Engineer: What surface does this minibinder cover?

Analyst: A largely helical face of a DUF4364 domain-containing protein from Cyanobacteriota, where hydrophobic side chains mix with tyrosines and lysines. The structures are computed rather than measured, so every effect on binding is a prediction too.

Engineer: The target sequence is: MIELSTEQLLYLLYAVAYSKQSKATKGDVKQHLSKGYQKDANAICDILCQKQLLESPKKGQLFVTEQGKKVLATNLQTSKYEFDSAKGAKLINTLWRYCQVGVADSQTSDGGKEMDFEKFVEKFKALYFEERKRQELRGVVAIRSREICHKFLEQNDISQSNLNKNFALLKSTGKVFAVIEKEDELIQWVE

The starting binder is: GKEELIRQLEILKEKAKKKGFSDLYAVASLIYYNLKYNPGFRLSEKQMEEVVEVIKEALEFIEKN

In silico complex, binder last:
Amino acid sequence: MIELSTEQLLYLLYAVAYSKQSKATKGDVKQHLSKGYQKDANAICDILCQKQLLESPKKGQLFVTEQGKKVLATNLQTSKYEFDSAKGAKLINTLWRYCQVGVADSQTSDGGKEMDFEKFVEKFKALYFEERKRQELRGVVAIRSREICHKFLEQNDISQSNLNKNFALLKSTGKVFAVIEKEDELIQWVE
Amino acid sequence: GKEELIRQLEILKEKAKKKGFSDLYAVASLIYYNLKYNPGFRLSEKQMEEVVEVIKEALEFIEKN
Repeated sequence: MIELSTEQLLYLLYAVAYSKQSKATKGDVKQHLSKGYQKDANAICDILCQKQLLESPKKGQLFVTEQGKKVLATNLQTSKYEFDSAKGAKLINTLWRYCQVGVADSQTSDGGKEMDFEKFVEKFKALYFEERKRQELRGVVAIRSREICHKFLEQNDISQSNLNKNFALLKSTGKVFAVIEKEDELIQWVE
Repeated sequence: GKEELIRQLEILKEKAKKKGFSDLYAVASLIYYNLKYNPGFRLSEKQMEEVVEVIKEALEFIEKN
């Protein structure tokens, strides 16, 4: 739930675009900002580093974090920004809108990516107990929401948003008990 | 489909960067990243064809400028 201002969004966009293997320079990003934003480039970068979306391990260096890439994608969905580039603005904005369409909502274009809740519960329960049995053989059972949801997404034709909705509903029904351990959510099925 | 779109985006990114079309490069790179690394990113087959046509127009624009 990290929301970016327009200047923060654009800085992050150029940091991602001009990175090689997640590495860029502050100079590369700054030179591509509009002149109105260039004077604030250091302040914008510092804010993005504070939010852990970028890292600056050495003077002039930037590293784009995985969180930074995710936050860019989510903020893209709601952006009303329009490029006013001197050349090719119509083409740029057309591509920009398709990117927004692809990020905004997979549920409508993916029609068959919704799973009704009863079917979800059945399949998720099966995956949970399969994973619990596997971990019991190792002597330690700690089933993490992130890992099991990722496996569910891999095994089923379901959108991320539909998975998130069904999982939240599953937790609200009391069939699954969730506990936060440090930075992870652990789950247990309540029989 | 998706493979053709990715291939066209790679071409567009390379040419836009070489010619200094920064905004075009940045937006093309964003689509490219989402197609390859964001499983929630979805375009219909028709939308992918439309994007490929826009990319072809952008490549012609770059060559003329």

What happens with Leu24→Phe and Tyr33→Phe, in the binder's second helix?

Analyst: Leu24 rests on target Ile92, and Tyr33 on target Lys69. The pair is predicted to be tolerated, with no clear gain, so the starting design remains the current lead. Both contacts persist and Phe24 also reaches target Gly88 and Leu91, perhaps offset by binder Asp23 losing its hydrogen bond to target Ser85.

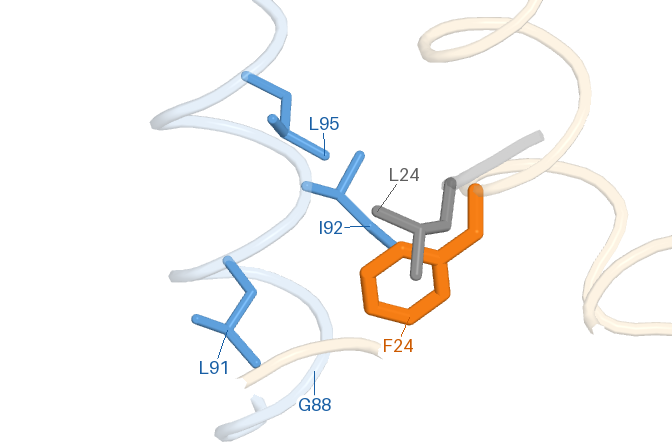
Leu24→Phe, with the old side chain gray, the new one orange, and target Gly88, Leu91, Ile92 and Leu95 blue. Each close-up shows one of several predicted models, with close polar atoms joined by dashes; the discussion ignores those that don't recur across predictions.

Engineer: And Leu24→Val, at that same contact with target Ile92?

Analyst: Predicted affinity decreases sharply. Valine still meets Ile92, so the contacts don't explain it. Unlike leucine and phenylalanine, it branches at the beta carbon, which may suit this helix poorly.

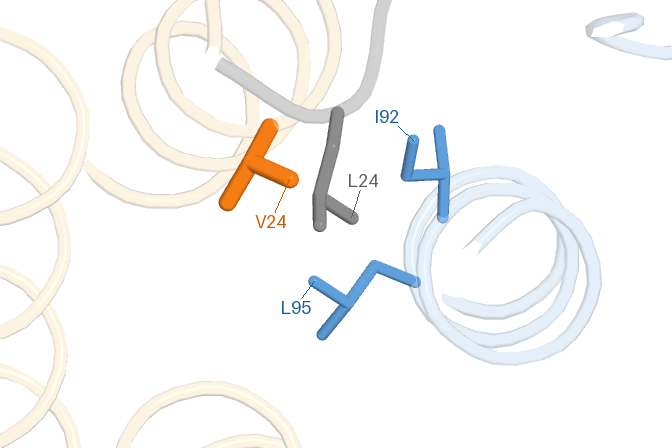
Leu24→Val with target Ile92 and Leu95.

Engineer: How about Tyr33→Phe with Phe41→Arg?

Analyst: Tyr33 meets target Lys69, while Phe41, in a binder loop, covers target Cys99, Gly102 and Val103. The combination is predicted to be damaging. Phe33 adds target Val16, Arg41 trades Cys99 for target Ser106, and the backbone hydrogen bond between binder Arg42 and target Gly102 disappears. A charge may fit this nonpolar patch badly, though neither substitution is isolated.

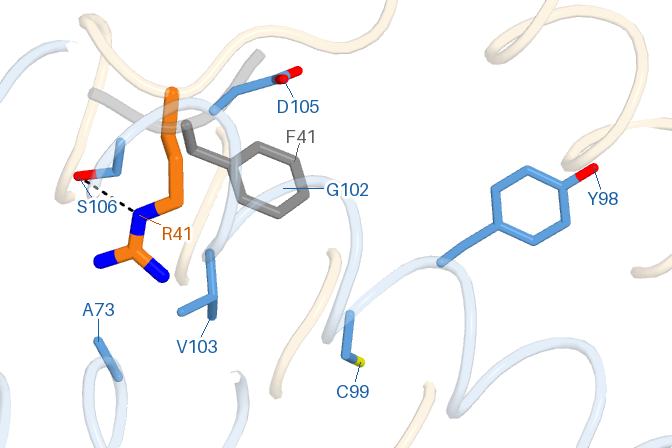
Phe41→Arg with target Cys99, Gly102, Val103 and Ser106.

Engineer: What does Ala58→Ile do in the third helix?

Analyst: Ala58 only grazes target Leu91. With isoleucine, predicted affinity decreases greatly. The complex cannot be modelled reliably, so a lack of room is only a guess.

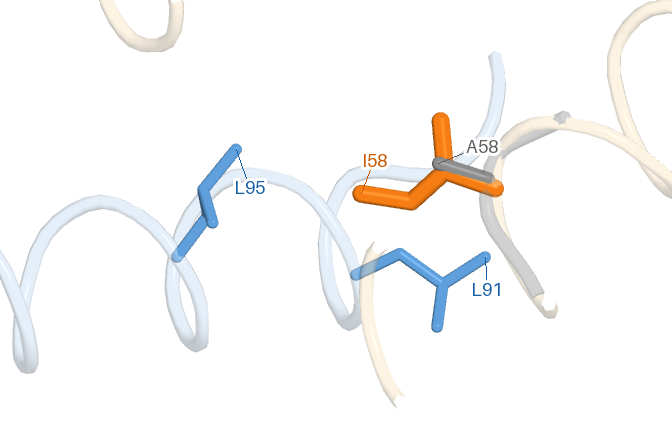
Ala58→Ile with target Leu91 and Leu95.

Engineer: And Leu30→Phe with Glu50→Leu?

Analyst: Leu30, in the second helix, sits among target Leu13, Leu72, Leu76, Trp96 and Cys99. Glu50, in the third, hydrogen-bonds to target Tyr98. Predicted affinity decreases in this round. Phe30 exchanges Trp96 for target Val103, Leu50 hardly reaches Tyr98, and binder Arg42 loses its backbone bond. Either altered pocket fit or the missing hydrogen bonds could be responsible.

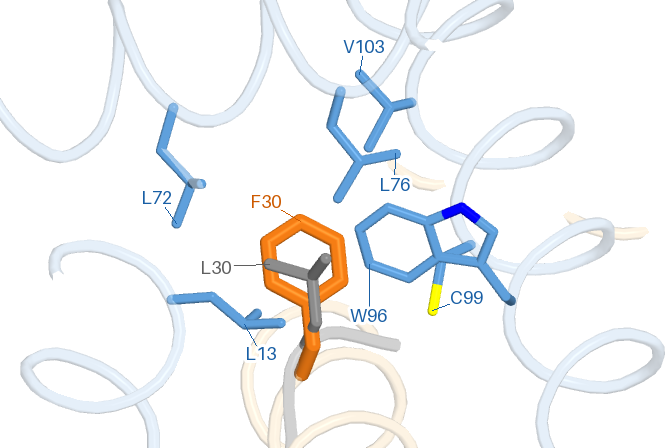
Leu30→Phe with target Leu13, Leu72, Leu76, Trp96, Cys99 and Val103.

Engineer: What about Leu43→His, in the loop?

Analyst: Leu43 brushes target Tyr98, Val101 and Gly102. Histidine is predicted to be damaging. It hydrogen-bonds to Tyr98 and Gly102, but binder Glu50 and Arg42 lose their bonds to those same residues. The new polar contacts seem to displace existing ones.

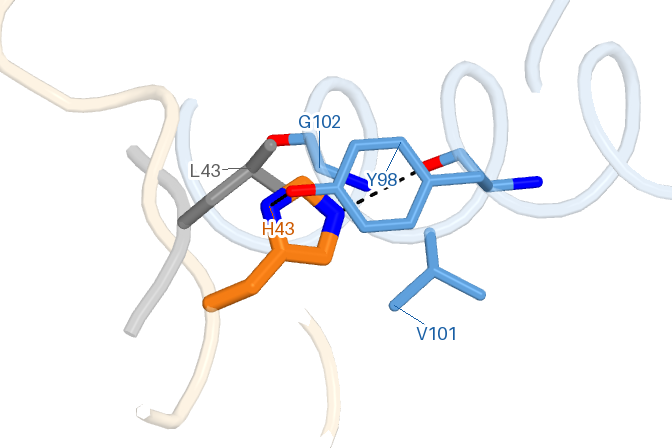
Leu43→His with target Tyr98, Val101 and Gly102.

Engineer: How do Tyr33→Trp and Gln47→Arg fare?

Analyst: Tyr33 lies against target Lys69, and Gln47, in the third helix, against target Tyr98. Predicted affinity increases, and this becomes the current lead. Trp33 keeps Lys69, while Arg47 keeps Tyr98, adds target Val101 and forms a salt bridge with target Asp105. Arginine's long stem and charged tip plausibly suit that mixed surface, but tryptophan may contribute too.

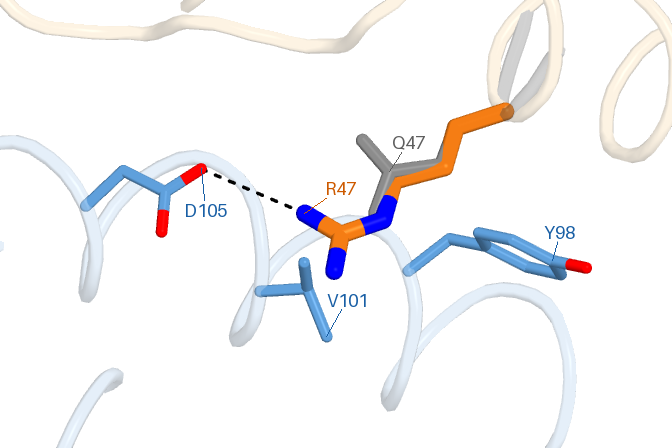
Gln47→Arg with target Tyr98, Val101 and Asp105, the old binder laid onto the new pose.

Engineer: From there, what about Ala26→Ile, Leu30→Tyr, Leu43→Ile and Phe61→Ile?

Analyst: Ala26, in the second helix, meets target Leu13 and Tyr14, and Leu30 fills its hydrophobic pocket. Leu43 now touches target Gly102, and Phe61, in the third helix, covers target Lys87, Gly88 and Leu91. The set is predicted to be severely damaging. No dependable arrangement emerges. Crowding at binder positions 26 and 30 is plausible, but no single substitution can be blamed.

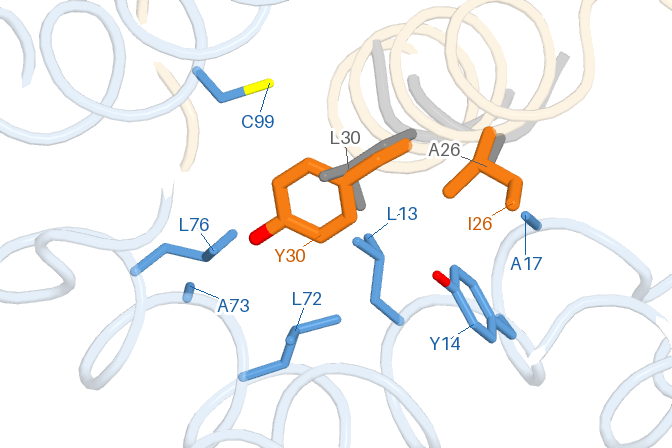
Leu30→Tyr and Ala26→Ile with target Leu13, Tyr14, Leu72, Leu76 and Cys99.

Engineer: And Ala26→Leu with Ile31→Tyr?

Analyst: Ala26 faces target Leu13 and Tyr14, and Ile31, on the same helix, target Leu95 and Cys99. There is a large decrease in predicted affinity. Leu26 adds target Phe83, and Tyr31 swaps Leu95 for target Tyr98, while binder Tyr25 loses its hydrogen bond to the backbone of target Ala17. The extra bulk may nudge the helix out of place.

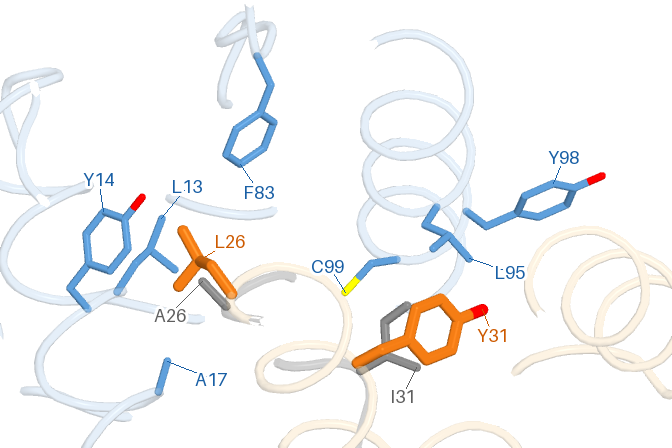
Ala26→Leu and Ile31→Tyr with target Leu13, Tyr14, Phe83, Leu95, Tyr98 and Cys99.

Engineer: What does Phe41→Asp do alone?

Analyst: It replaces the ring over target Cys99, Gly102 and Val103, and predicted affinity decreases steeply. Asp41 finds no stable partner, the binder shifts, and its Leu30 loses target Trp96. As with arginine here, the likely problem is a charge where nonpolar cover is needed.

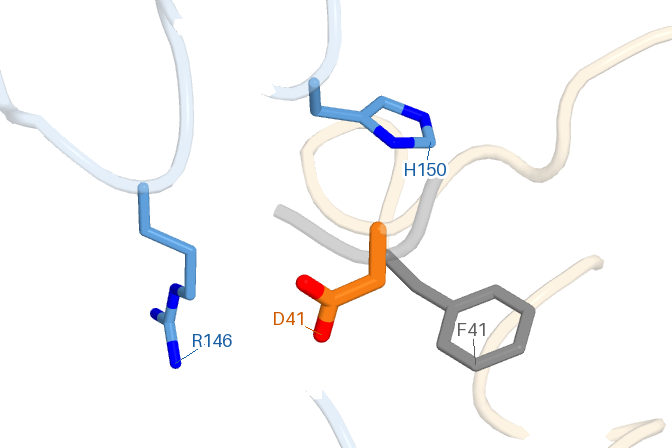
Phe41→Asp with target Arg146 and His150, the old binder laid onto the new pose.

Engineer: And Asn34→Leu, in the second helix?

Analyst: Asn34 sits just within reach of target Cys99 and Val103. Leucine is predicted to be advantageous and joins the current lead. It settles against Cys99, probably matching that nonpolar surface better than an amide does. Elsewhere, binder Trp33 gains target Val16, and binder Leu30 loses target Leu72.

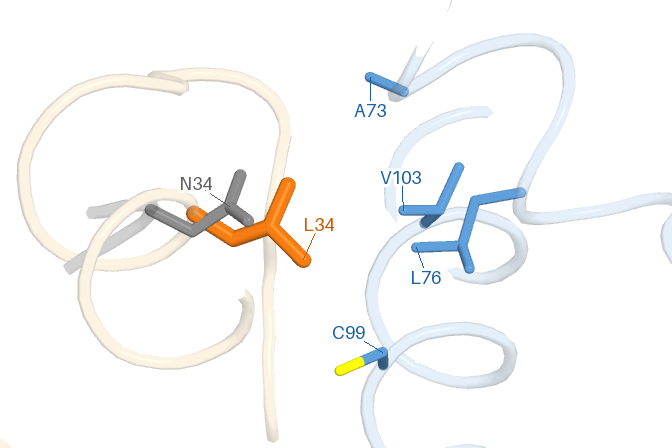
Asn34→Leu with target Ala73, Leu76, Cys99 and Val103.

Engineer: How about Leu34→Ile with Glu50→Lys?

Analyst: Leu34 contacts target Cys99, and Glu50 hydrogen-bonds to target Tyr98. This round is predicted to be highly damaging. Ile34 meets target Val103 instead, Lys50 touches Tyr98 without the bond, and binder Phe41 loses Cys99. Changed branching, charge reversal or both could be the cause.

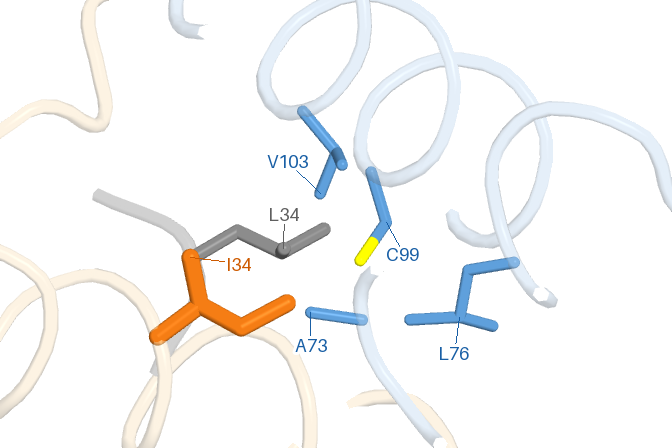
Leu34→Ile with target Ala73, Leu76, Cys99 and Val103.

Engineer: What comes of Val27→Arg, Arg47→Met, Val51→Ile and Phe61→Gln?

Analyst: Val27, in the second helix, nestles among target Phe83, Leu95 and Trp96. Arg47 pairs with target Asp105, Val51 in the third helix meets target Tyr98, and Phe61 covers target Lys87, Gly88 and Leu91. Predicted affinity decreases sharply, and no trustworthy pose results. Burying arginine in a hydrophobic cluster is a likely cost, though the other substitutions may matter.

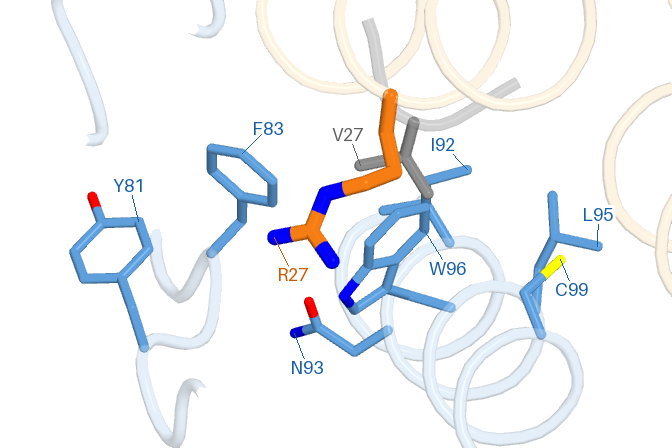
Val27→Arg with target Phe83, Ile92, Leu95 and Trp96.

Engineer: And Val51→Ala by itself?

Analyst: Val51 leans on target Tyr98, and trimming it is predicted to be very damaging. Alanine still touches the ring, but binder Arg47 and Glu50 no longer press against it, suggesting that valine supports their arrangement in this lead.

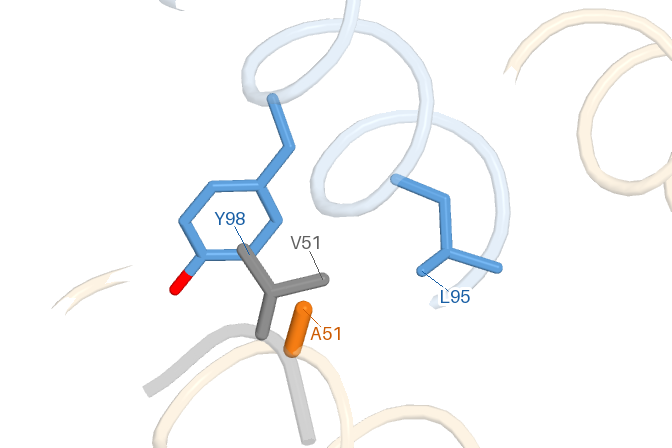
Val51→Ala with target Leu95 and Tyr98.

Engineer: What about Ile31→Ala, Asn38→Tyr, Val51→Ala and Phe61→Leu?

Analyst: Ile31 meets target Leu95 and Cys99, and Asn38, in the loop, skims target Ala73. Val51 rests on target Tyr98, and Phe61 on target Lys87, Gly88 and Leu91. Predicted affinity increases, so all four enter the current lead. Tyr38 lies against target Ala73 and Val103, Ala51 keeps Tyr98, and Ala31 and Leu61 make only faint contact. Binder Val27 gains target Ile92, and binder Leu30 regains target Leu72, although binder Arg42 loses its bond to target Gly102. Smaller side chains may let the binder settle differently while tyrosine extends its cover. None earns the credit alone, and the effect of Ala51 appears to depend on context.

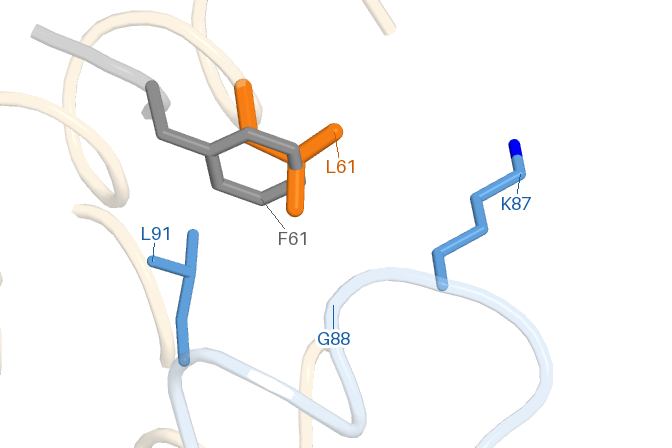
Phe61→Leu with target Lys87, Gly88 and Leu91.

Engineer: Which design is best overall?

Analyst: That one, with a confidently modelled interface and predicted affinity far above the start. It carries Ile31→Ala, Tyr33→Trp, Asn34→Leu, Asn38→Tyr, Gln47→Arg, Val51→Ala and Phe61→Leu.

Its sequence is: GKEELIRQLEILKEKAKKKGFSDLYAVASLAYWLLKYYPGFRLSEKRMEEAVEVIKEALELIEKN

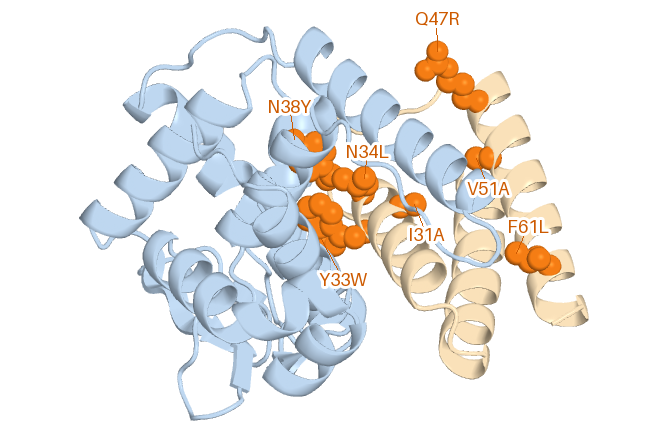
The whole final complex, with the target pale blue, the binder pale orange, and side chains that differ from the start as orange spheres.

Engineer: What does this target want from a binder?

Analyst: The predictions favor a closely fitted hydrophobic second helix, with small Ala26, aliphatic Val27 and Leu30, and leucine or phenylalanine at 24. Beside these, binder Ser22, Asp23 and Tyr25 supply hydrogen bonds, though they are never varied. Around target Cys99 and Val103, nonpolar cover from binder Leu34 and Phe41 has the most direct support. Binder Trp33, Tyr38 and Arg47 are favored only as parts of combinations, and the Arg47 salt bridge is absent from the final model. Target Tyr98 is met by binder positions 47 and 51 and a hydrogen bond from Glu50.

The predictions disfavor charge at binder position 41, valine at 24, isoleucine at 58, histidine at 43 and shrinking 51 on its own. Less certainly, because these come in combinations, they also disfavor extra bulk at 26, 30 or 31, charge at 27 and replacing Glu50.